Engineer: The site on hydrogenase maturation factor HypA from Beijerinckia indica subsp. indica combines a helix, a loop and a strand edge. How does an antibody Fv cover its hydrophobic side chains while satisfying the polar groups among them?

The target sequence is MHELSLCESVIETIMDNVRTHHFSQVRRVRLTVGRFAGVETEALRFSFDVVARGTLVEGAELELLEEPGAAWCFDCSETVPLMDRLDPCPRCGGTRLHPTAGTDVMIKDLEVI

The starting Fv is VH: QVQLVQSGAEVKKPGSSVKVSCKASGGTISNYEISWVRQAPGQGLEWMGWIFPIYGTTNYAQKFQGRVIITADESSNTAYMELNSLKSEDTAVYYCAKLPISGGGLDFDFKVVQEDIWGQGTMVTVSS VL: DIVLTQTPLSLPVSLGDQASISCRSSQSLQRSNGNNNLHWYLQKPGQSPKLLIYKVSNRASGVPDRFSGSGSGTDFTLKISRVEAEDLGVYFCSQKGPKNTITFGAGTKLELK

In silico complex, binder last:
């Protein structure tokens, strides 16, 4: 996923909330960054700063929190933790896995005035 | 720190209008939802309406719809409240204020640092 | 419009007493996310009102912990565990509804016996 487009979506979502809830300032944005999201942290921070310019989000602190990966194992019929998207099932060694967590970047919360 | 400074006291005749100003310092008025709240002598607080200048939106209490006009001027960093067709019962102190925002109701949580800001109040006396 | 009814309208106390003020709403203030946008203000003699408690139970900056708020839906309570002289004045509850309209209760005057 392109980090710039992701930040545009994030900032757009925050600004929609400014329209609804009338924040005067956004002090901090916390994002959960999925282990499987394919996002480069420094590129995400740079893109966030660029996209935030000229909005009420400009100058806000960006905090990135890791979300662990998990997948459904079709052979075990259960959800298992994964450290790497290409790892086999840690329970049975099978490779029929479908990711169920750690695939997205999401807003966790905002600190606003 | 943001401060709101209001225009001075006014004495008005019934049937006339009053326009009270509210100037922001230490911040940009356009970023704030600015409410107008009045208080008749010895009485409670009565919300009249707000303006949110960044989106150019207003909202008026039903009691004042049609009589109140709330505006903001970004170049002077000032909000205004105009009340028309004045009556003796409009005698009150008029406050401009930044009041607590709505929180929640979204896909994620807000950690809200709530800071209310009130002007000093403007006494408007309506007498013949 | 949502009507807020405060009881009592006058609350005579001695310093050191516990005080309790009720605010009842004509309809539920609970949003779909579980939040209640119910606030408390204190207006001391000759002063503008000042935020005391926001969203039912959160103390504003600089508010001592002897103040506490509770409630949900239609019934809300402000408690002062030990009244001090600087606590005297008029307490207002306030709400901001889904149409972003604001209403105030009639006020409760906390005064010395």
């Amino acid at each position: 996923m392109h980090e710039l487009s992701l930040c545009e979506s994030v900032i757009e979502t925050i600004m929609d909330n400014v329209r609804t809830h009338h924040f005067s300032q956004v002090r901090r944005v916390r994002l959960t960054v999925g282990r499987f999201a394919g996002v480069e942290t420094e590129a995400l921070r740079f893109s966030f700063d660029v996209v935030a310019r000229g909005t009420l989000v400009e100058g806000a602190e960006l905090e990135l929190l890791e979300e662990p990966g998990a997948a459904w194992c079709f052979d075990c019929s259960e959800t298992v933790p994964l450290m790497d998207r290409l790892d086999p099932c840690p329970r049975c060694g099978g490779t029929r896995l479908h990711p169920t967590a750690g695939t997205d970047v999401m807003i966790k919360d905002l600190e606003v005035i | 720190q943001v401060q709101l400074v209001q225009s001075g006291a006014e004495v008005k005749k019934p049937g006339s209008s009053v326009k009270v100003s509210c100037k922001a310092s230490g911040g940009t008025i356009s970023n704030y939802e600015i409410s107008w709240v009045r208080q008749a002598p010895g009485q409670g607080l009565e919300w009249m309406g707000w303006i949110f200048p960044i989106y150019g939106t207003t909202n008026y209490a039903q009691k004042f719809q049609g009589r109140v006009i709330i505006t903001a001027d970004e170049s002077s960093n000032t909000a205004y409240m105009e009340l028309n067709s004045l009556k003796s019962e409009d005698t009150a102190v008029y406050y401009c204020a930044k009041l607590p925002i709505s929180g929640g109701g979204l896909d994620f949580d807000f950690k809200v640092v709530q800071e209310d800001i009130w002007g000093q109040g403007t006494m408007v006396t309506v007498s013949s | 419009d949502i009507v807020l009814t405060q009881t009592p309208l006058s609350l005579p106390v001695s310093l050191g007493d516990q005080a309790s003020i009720s605010c009842r709403s004509s309809q539920s203030l609970q949003r779909s996310n579980g939040n209640n946008n119910l606030h408390w203000y204190l207006q001391k003699p000759g002063q503008s009102p000042k935020l005391l408690i926001y969203k039912v139970s959160n103390r504003a900056s600089g508010v001592p912990d002897r103040f506490s708020g509770s409630g949900s839906g239609t019934d809300f309570t402000l408690k002062i565990s030990r009244v001090e002289a600087e606590d005297l004045g008029v307490y207002f509850c306030s709400q901001k509804g889904p149409k972003n309209t604001i209403t105030f209760g009639a006020g409760t005057k906390l005064e010395l016996k």

Analyst: The structures and outcomes here are all computed, with predictions rather than assays deciding each comparison. H: and L: mark the binder's heavy and light chains, and target residues carry no prefix. Numbering runs sequentially along each chain.

Engineer: What does leucine in place of H:Phe108, in CDR-H3, do?

Analyst: Predicted binding is about the same, so phenylalanine stays. Its ring lies against target Thr13, Ile107 and Leu110, whereas leucine keeps only Ile107. The wider coverage apparently adds little.

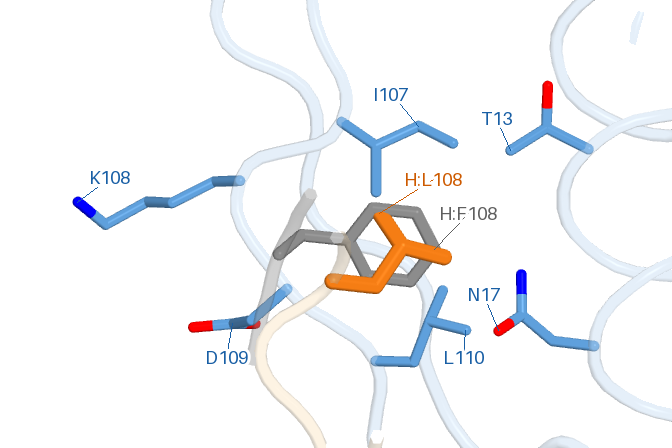
Leucine (orange) in place of H:Phe108 (gray), with target residues including Thr13, Ile107 and Leu110 in blue. Only one of the repeated predictions is pictured each time, with dashes for its possible hydrogen bonds; a bond that most other predictions lack is treated as absent in the text.

Engineer: And alanine in place of H:Glu33, in CDR-H1?

Analyst: The calculation disfavors it. Glutamate rests against target His22 and hydrogen-bonds to it, which a methyl group cannot do. Losing that bond is a plausible cause, though the variant has no reliable modelled placement. Glutamate is kept.

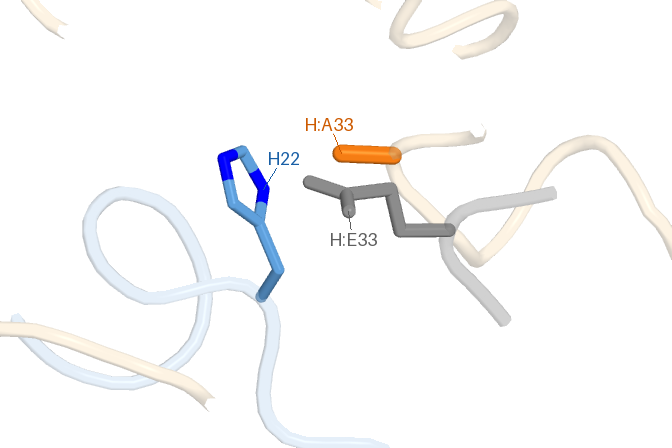
Alanine in place of H:Glu33, beside target His22.

Engineer: What about lysine in place of H:Phe110 together with arginine in place of H:Lys111?

Analyst: This CDR-H3 pair is predicted to diminish binding and is dropped. H:Phe110 contacts target Asn17, Phe23 and Leu110. H:Lys111 pairs its backbone with the target strand and forms a salt bridge to Asp109, close to the like charges of Arg28 and Arg30. The variant's pose is uncertain. A charge among hydrophobic residues could be costly, as could a bulkier cation near those arginines, but this step cannot separate the two.

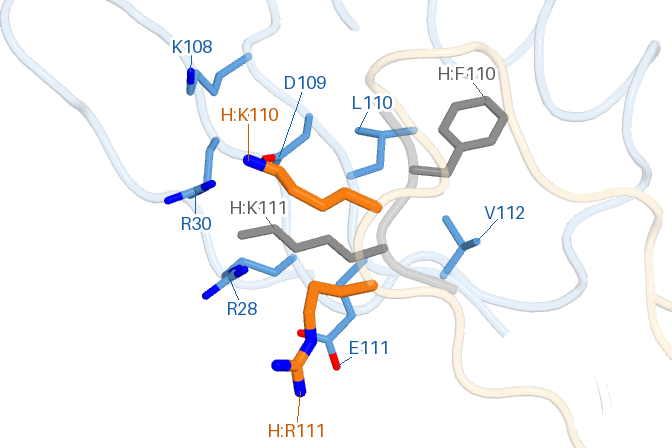
Lysine in place of H:Phe110 and arginine in place of H:Lys111, with target Arg28, Arg30 and Lys108 through Val112.

Engineer: Suppose the only mutation is valine in place of H:Phe110.

Analyst: That scores above the start and becomes the working design. Valine keeps the contact with target Phe23 and, in this model, exchanges Asn17 and Leu110 for Val112. The flanking binder residues hydrogen-bond to the target's strand backbone, so a compact, beta-branched side chain may suit the extended conformation while keeping the patch hydrophobic.

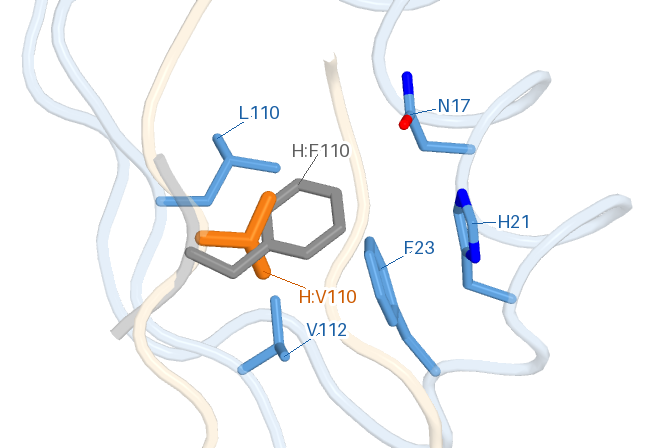
Valine in place of H:Phe110, among target Asn17, Phe23, Leu110 and Val112.

Engineer: How does serine in place of H:Phe52, in CDR-H2, fare?

Analyst: It is expected to reduce affinity sharply, and phenylalanine remains. The ring covers target Val18 and His22, where the helix gives way to the loop. The serine variant cannot be placed with confidence, but such a small, polar group would probably leave that surface uncovered.

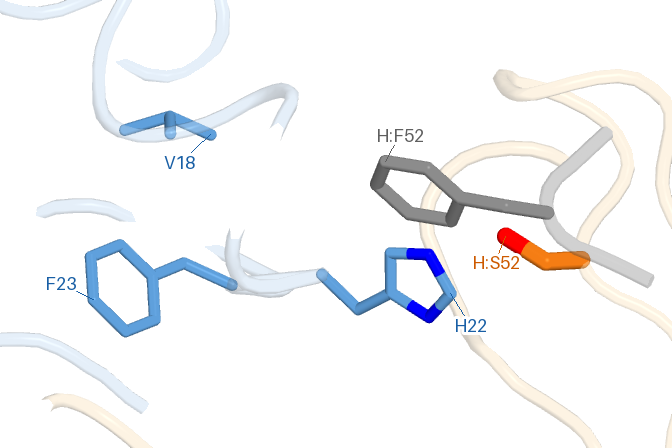
Serine in place of H:Phe52, near target Val18, His22 and Phe23.

Engineer: Back in CDR-H3, what about asparagine in place of H:Ser102?

Analyst: It scores level with the working design, which keeps serine. Serine only grazes target His21 and Phe23, and asparagine just brushes His21. Neither polar side chain seems to contribute much.

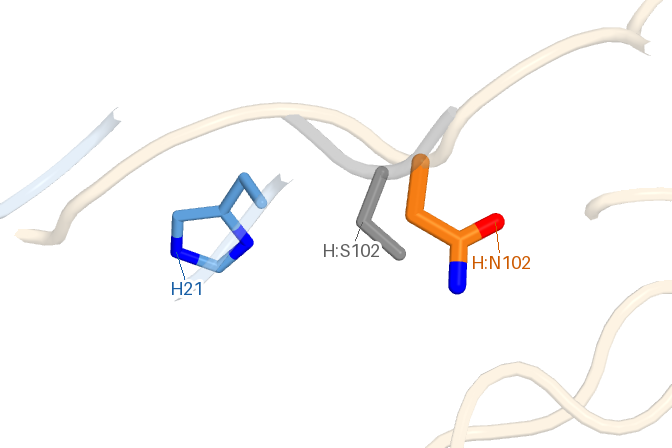
Asparagine in place of H:Ser102, beside target His21.

Engineer: And alanine in place of H:Lys98, at the base of that loop?

Analyst: That is strongly disfavored by the calculation, so lysine stays. It makes only glancing contact with target Ser24 and Ile113, and the variant yields no dependable pose. The contacts do not explain so large an effect; lysine might help shape the loop.

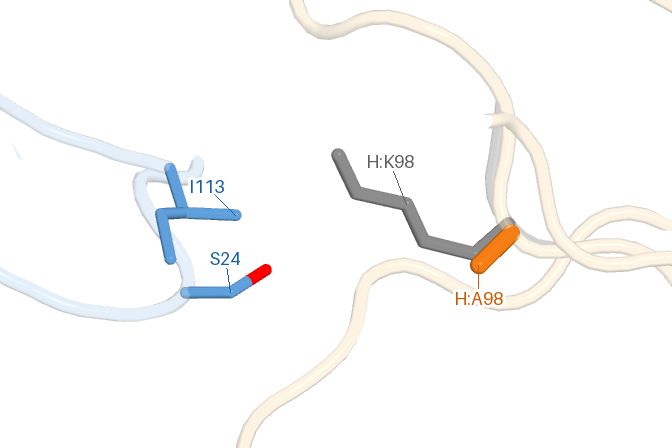
Alanine in place of H:Lys98, laid onto the earlier design's pose, with target Ser24 and Ile113.

Engineer: What follows from histidine in place of H:Tyr32, in CDR-H1?

Analyst: It is predicted to boost binding and is carried forward. Tyrosine simply rests against target Ser24, while histidine also hydrogen-bonds to it. H:Lys98 gains a hydrogen bond to that serine and H:Asn31 gains one to its backbone, although H:Tyr55 loses its bond to the backbone of target Met15. The smaller ring, with nitrogens able to donate or accept, may let a polar network close around Ser24.

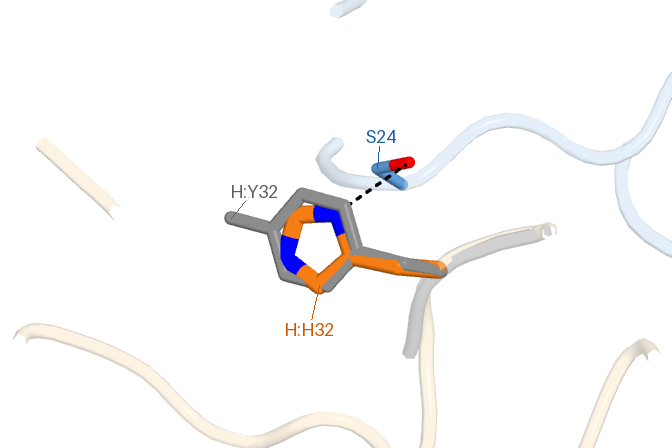
Histidine in place of H:Tyr32, beside target Ser24.

Engineer: With that histidine present, what does glutamine in place of H:Lys98 do?

Analyst: It scores below the working design, and lysine is retained. Lysine now hydrogen-bonds to target Ser24, which glutamine scarcely reaches. Taken with the alanine result, this suggests that lysine's length or charge matters, perhaps beyond that bond.

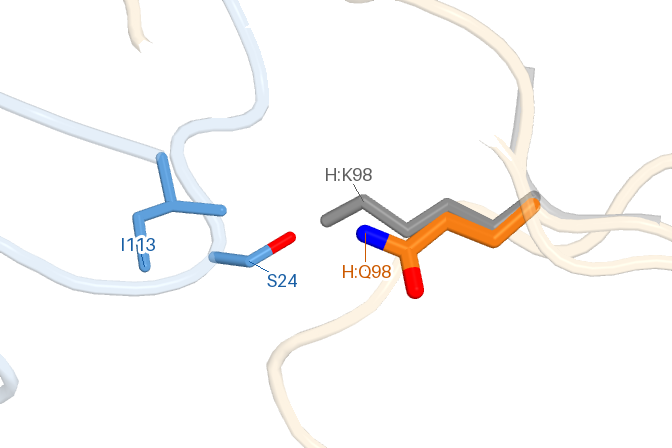
Glutamine in place of H:Lys98, near target Ser24 and Ile113.

Engineer: Consider proline in place of H:Phe52 with phenylalanine in place of H:Tyr55.

Analyst: Together they are predicted to destabilize the complex greatly, and neither is kept. Beforehand, H:Phe52 meets target Val18 and His22, and H:Tyr55 lies along Arg19; afterwards the arrangement is unclear. Proline removes an aromatic ring and constrains the CDR-H2 backbone, but its effect cannot be told apart from that of the lost tyrosine hydroxyl.

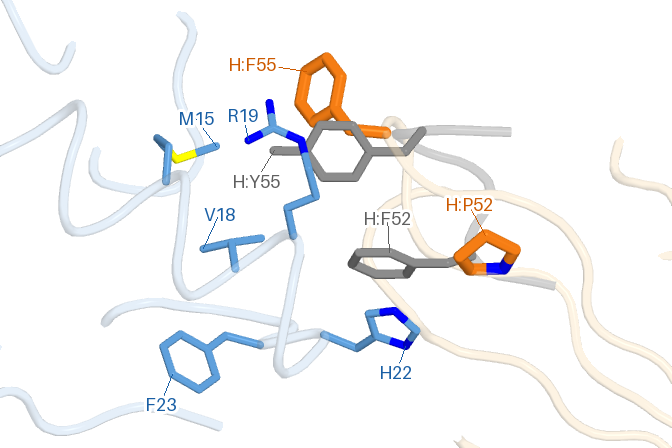
Proline in place of H:Phe52 and phenylalanine in place of H:Tyr55, laid onto the earlier pose, with target Met15, Val18, Arg19 and His22.

Engineer: What about histidine in place of H:Trp50, also in CDR-H2?

Analyst: Expected affinity falls steeply, so tryptophan stays. Its broad indole sits against target His22. Histidine offers a smaller, more polar face that may support His22 poorly, though there is no trustworthy pose to confirm this.

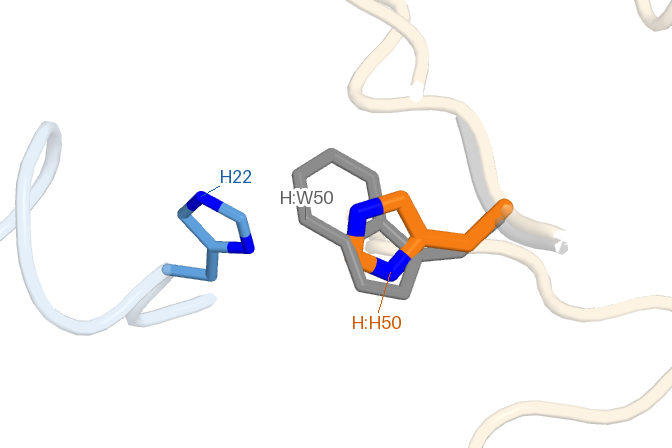
Histidine in place of H:Trp50, laid onto the earlier pose, beside target His22.

Engineer: The next step puts glutamate in place of H:Thr57, in CDR-H2, and valine in place of L:Ile102, in CDR-L3. What happens?

Analyst: The calculation favors the pair, and both join the working design. Threonine has no consistent target contact, whereas glutamate forms a salt bridge with target Arg19. Neither side chain at L:102 engages the target steadily, though nearby L:Asn100 gains contact with His22. Charge pairing is the more visible explanation, but neither mutation is assessed alone.

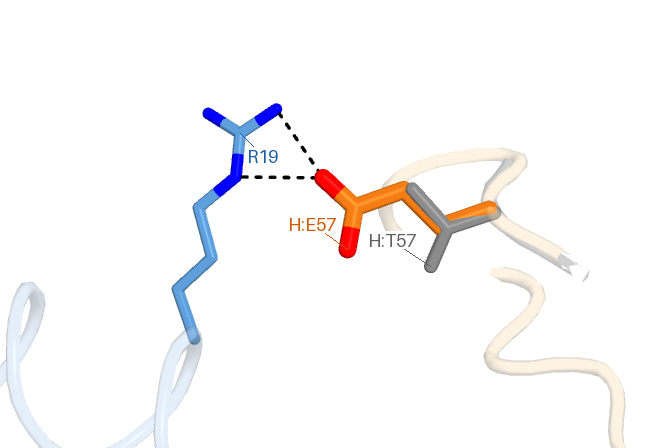
Glutamate in place of H:Thr57, beside target Arg19.

Engineer: How about leucine in place of H:Phe52?

Analyst: It is predicted to diminish binding and is set aside. Leucine still touches target His22 but loses Val18. H:Ile54 also parts from target Leu56, and H:Ile101 from His22. Hydrophobicity may explain why the penalty is milder than with serine, yet the full ring seems to fill this space better.

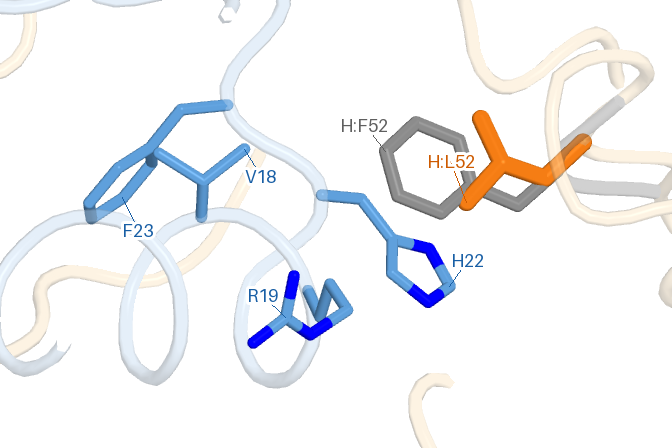
Leucine in place of H:Phe52, with target Val18, Arg19, His22 and Phe23.

Engineer: And phenylalanine in place of both H:Trp50 and L:Asn100?

Analyst: That combination scores below the working design and is not adopted. H:Phe50 still meets target His22. In CDR-L3, L:Phe100 lies against Thr20, His21 and His22 but gives up asparagine's hydrogen bonds to His22 and the Thr20 backbone. H:Glu57 trades its Arg19 salt bridge for a hydrogen bond to His22, and the backbone bonds of the CDR-H3 glycines rearrange. The added packing may not repay the polar losses, although neither mutation can be blamed individually.

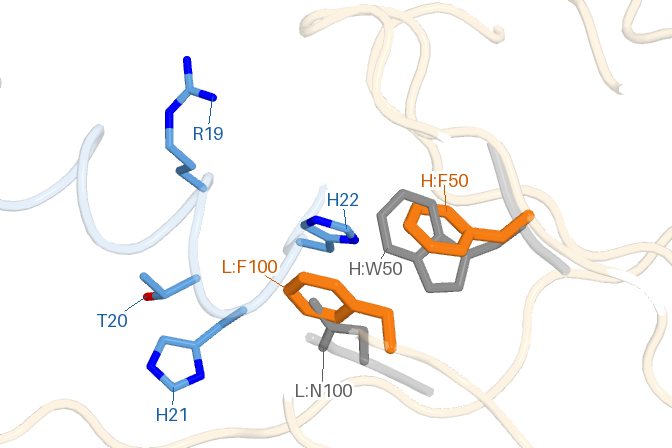
Phenylalanine in place of both H:Trp50 and L:Asn100, with target Arg19, Thr20, His21 and His22.

Engineer: What comes of leucine in place of H:Glu33 along with valine in place of H:Phe52?

Analyst: The calculation heavily disfavors this pair, so the working design is unchanged. H:Glu33 hydrogen-bonds to target His22, while H:Phe52 covers both His22 and Val18. The variant's position is too uncertain to show new contacts. Leucine's side chain cannot make that bond and valine is much smaller than the ring, so His22 may lose polar and nonpolar support at once. How the cost divides between the two mutations is unknown.

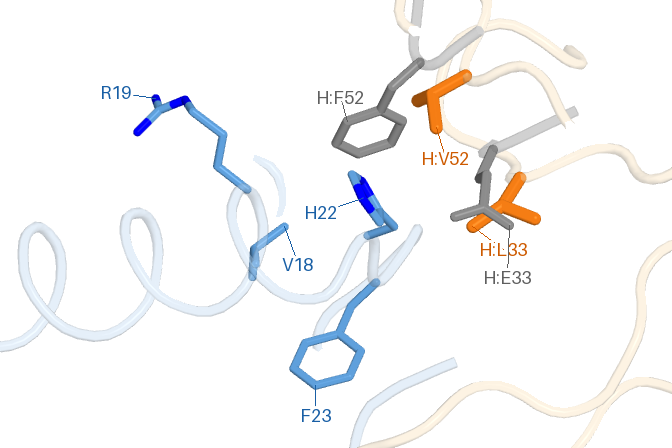
Leucine in place of H:Glu33 and valine in place of H:Phe52, with target Val18, Arg19, His22 and Phe23.

Engineer: Which design comes out best overall?

Analyst: The one with valine in place of H:Phe110, histidine in place of H:Tyr32, glutamate in place of H:Thr57 and valine in place of L:Ile102. It scores far above the start, and its interface is predicted with confidence.

Its sequence is VH: QVQLVQSGAEVKKPGSSVKVSCKASGGTISNHEISWVRQAPGQGLEWMGWIFPIYGETNYAQKFQGRVIITADESSNTAYMELNSLKSEDTAVYYCAKLPISGGGLDFDVKVVQEDIWGQGTMVTVSS VL: DIVLTQTPLSLPVSLGDQASISCRSSQSLQRSNGNNNLHWYLQKPGQSPKLLIYKVSNRASGVPDRFSGSGSGTDFTLKISRVEAEDLGVYFCSQKGPKNTVTFGAGTKLELK

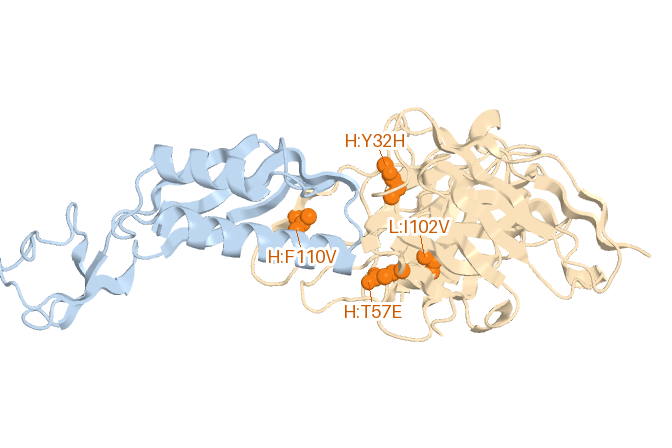
The whole final complex, with the target pale blue, the binder pale orange and the side chains that differ from the start as orange spheres.

Engineer: So what does this target want from a binder?

Analyst: Around target Val18 and His22, the predictions favor large aromatics at H:Phe52 and H:Trp50, with H:Glu33 as a hydrogen-bond partner; L:Asn100 supplies another in the model. At target Ser24, they favor the polar ring of H:His32 and the long, charged H:Lys98. Along the target strand, CDR-H3 pairs backbone to backbone, and compact, hydrophobic H:Val110 is preferred to phenylalanine beside Phe23. An acid at H:57 facing target Arg19 looks useful, though its evidence comes from a paired step.

The predictions argue against shrinking the aromatics around His22, stripping the carboxylate from H:Glu33 or shortening H:Lys98, and more tentatively against a charge at H:110. They tolerate the conservative mutations tried at H:Phe108 and H:Ser102.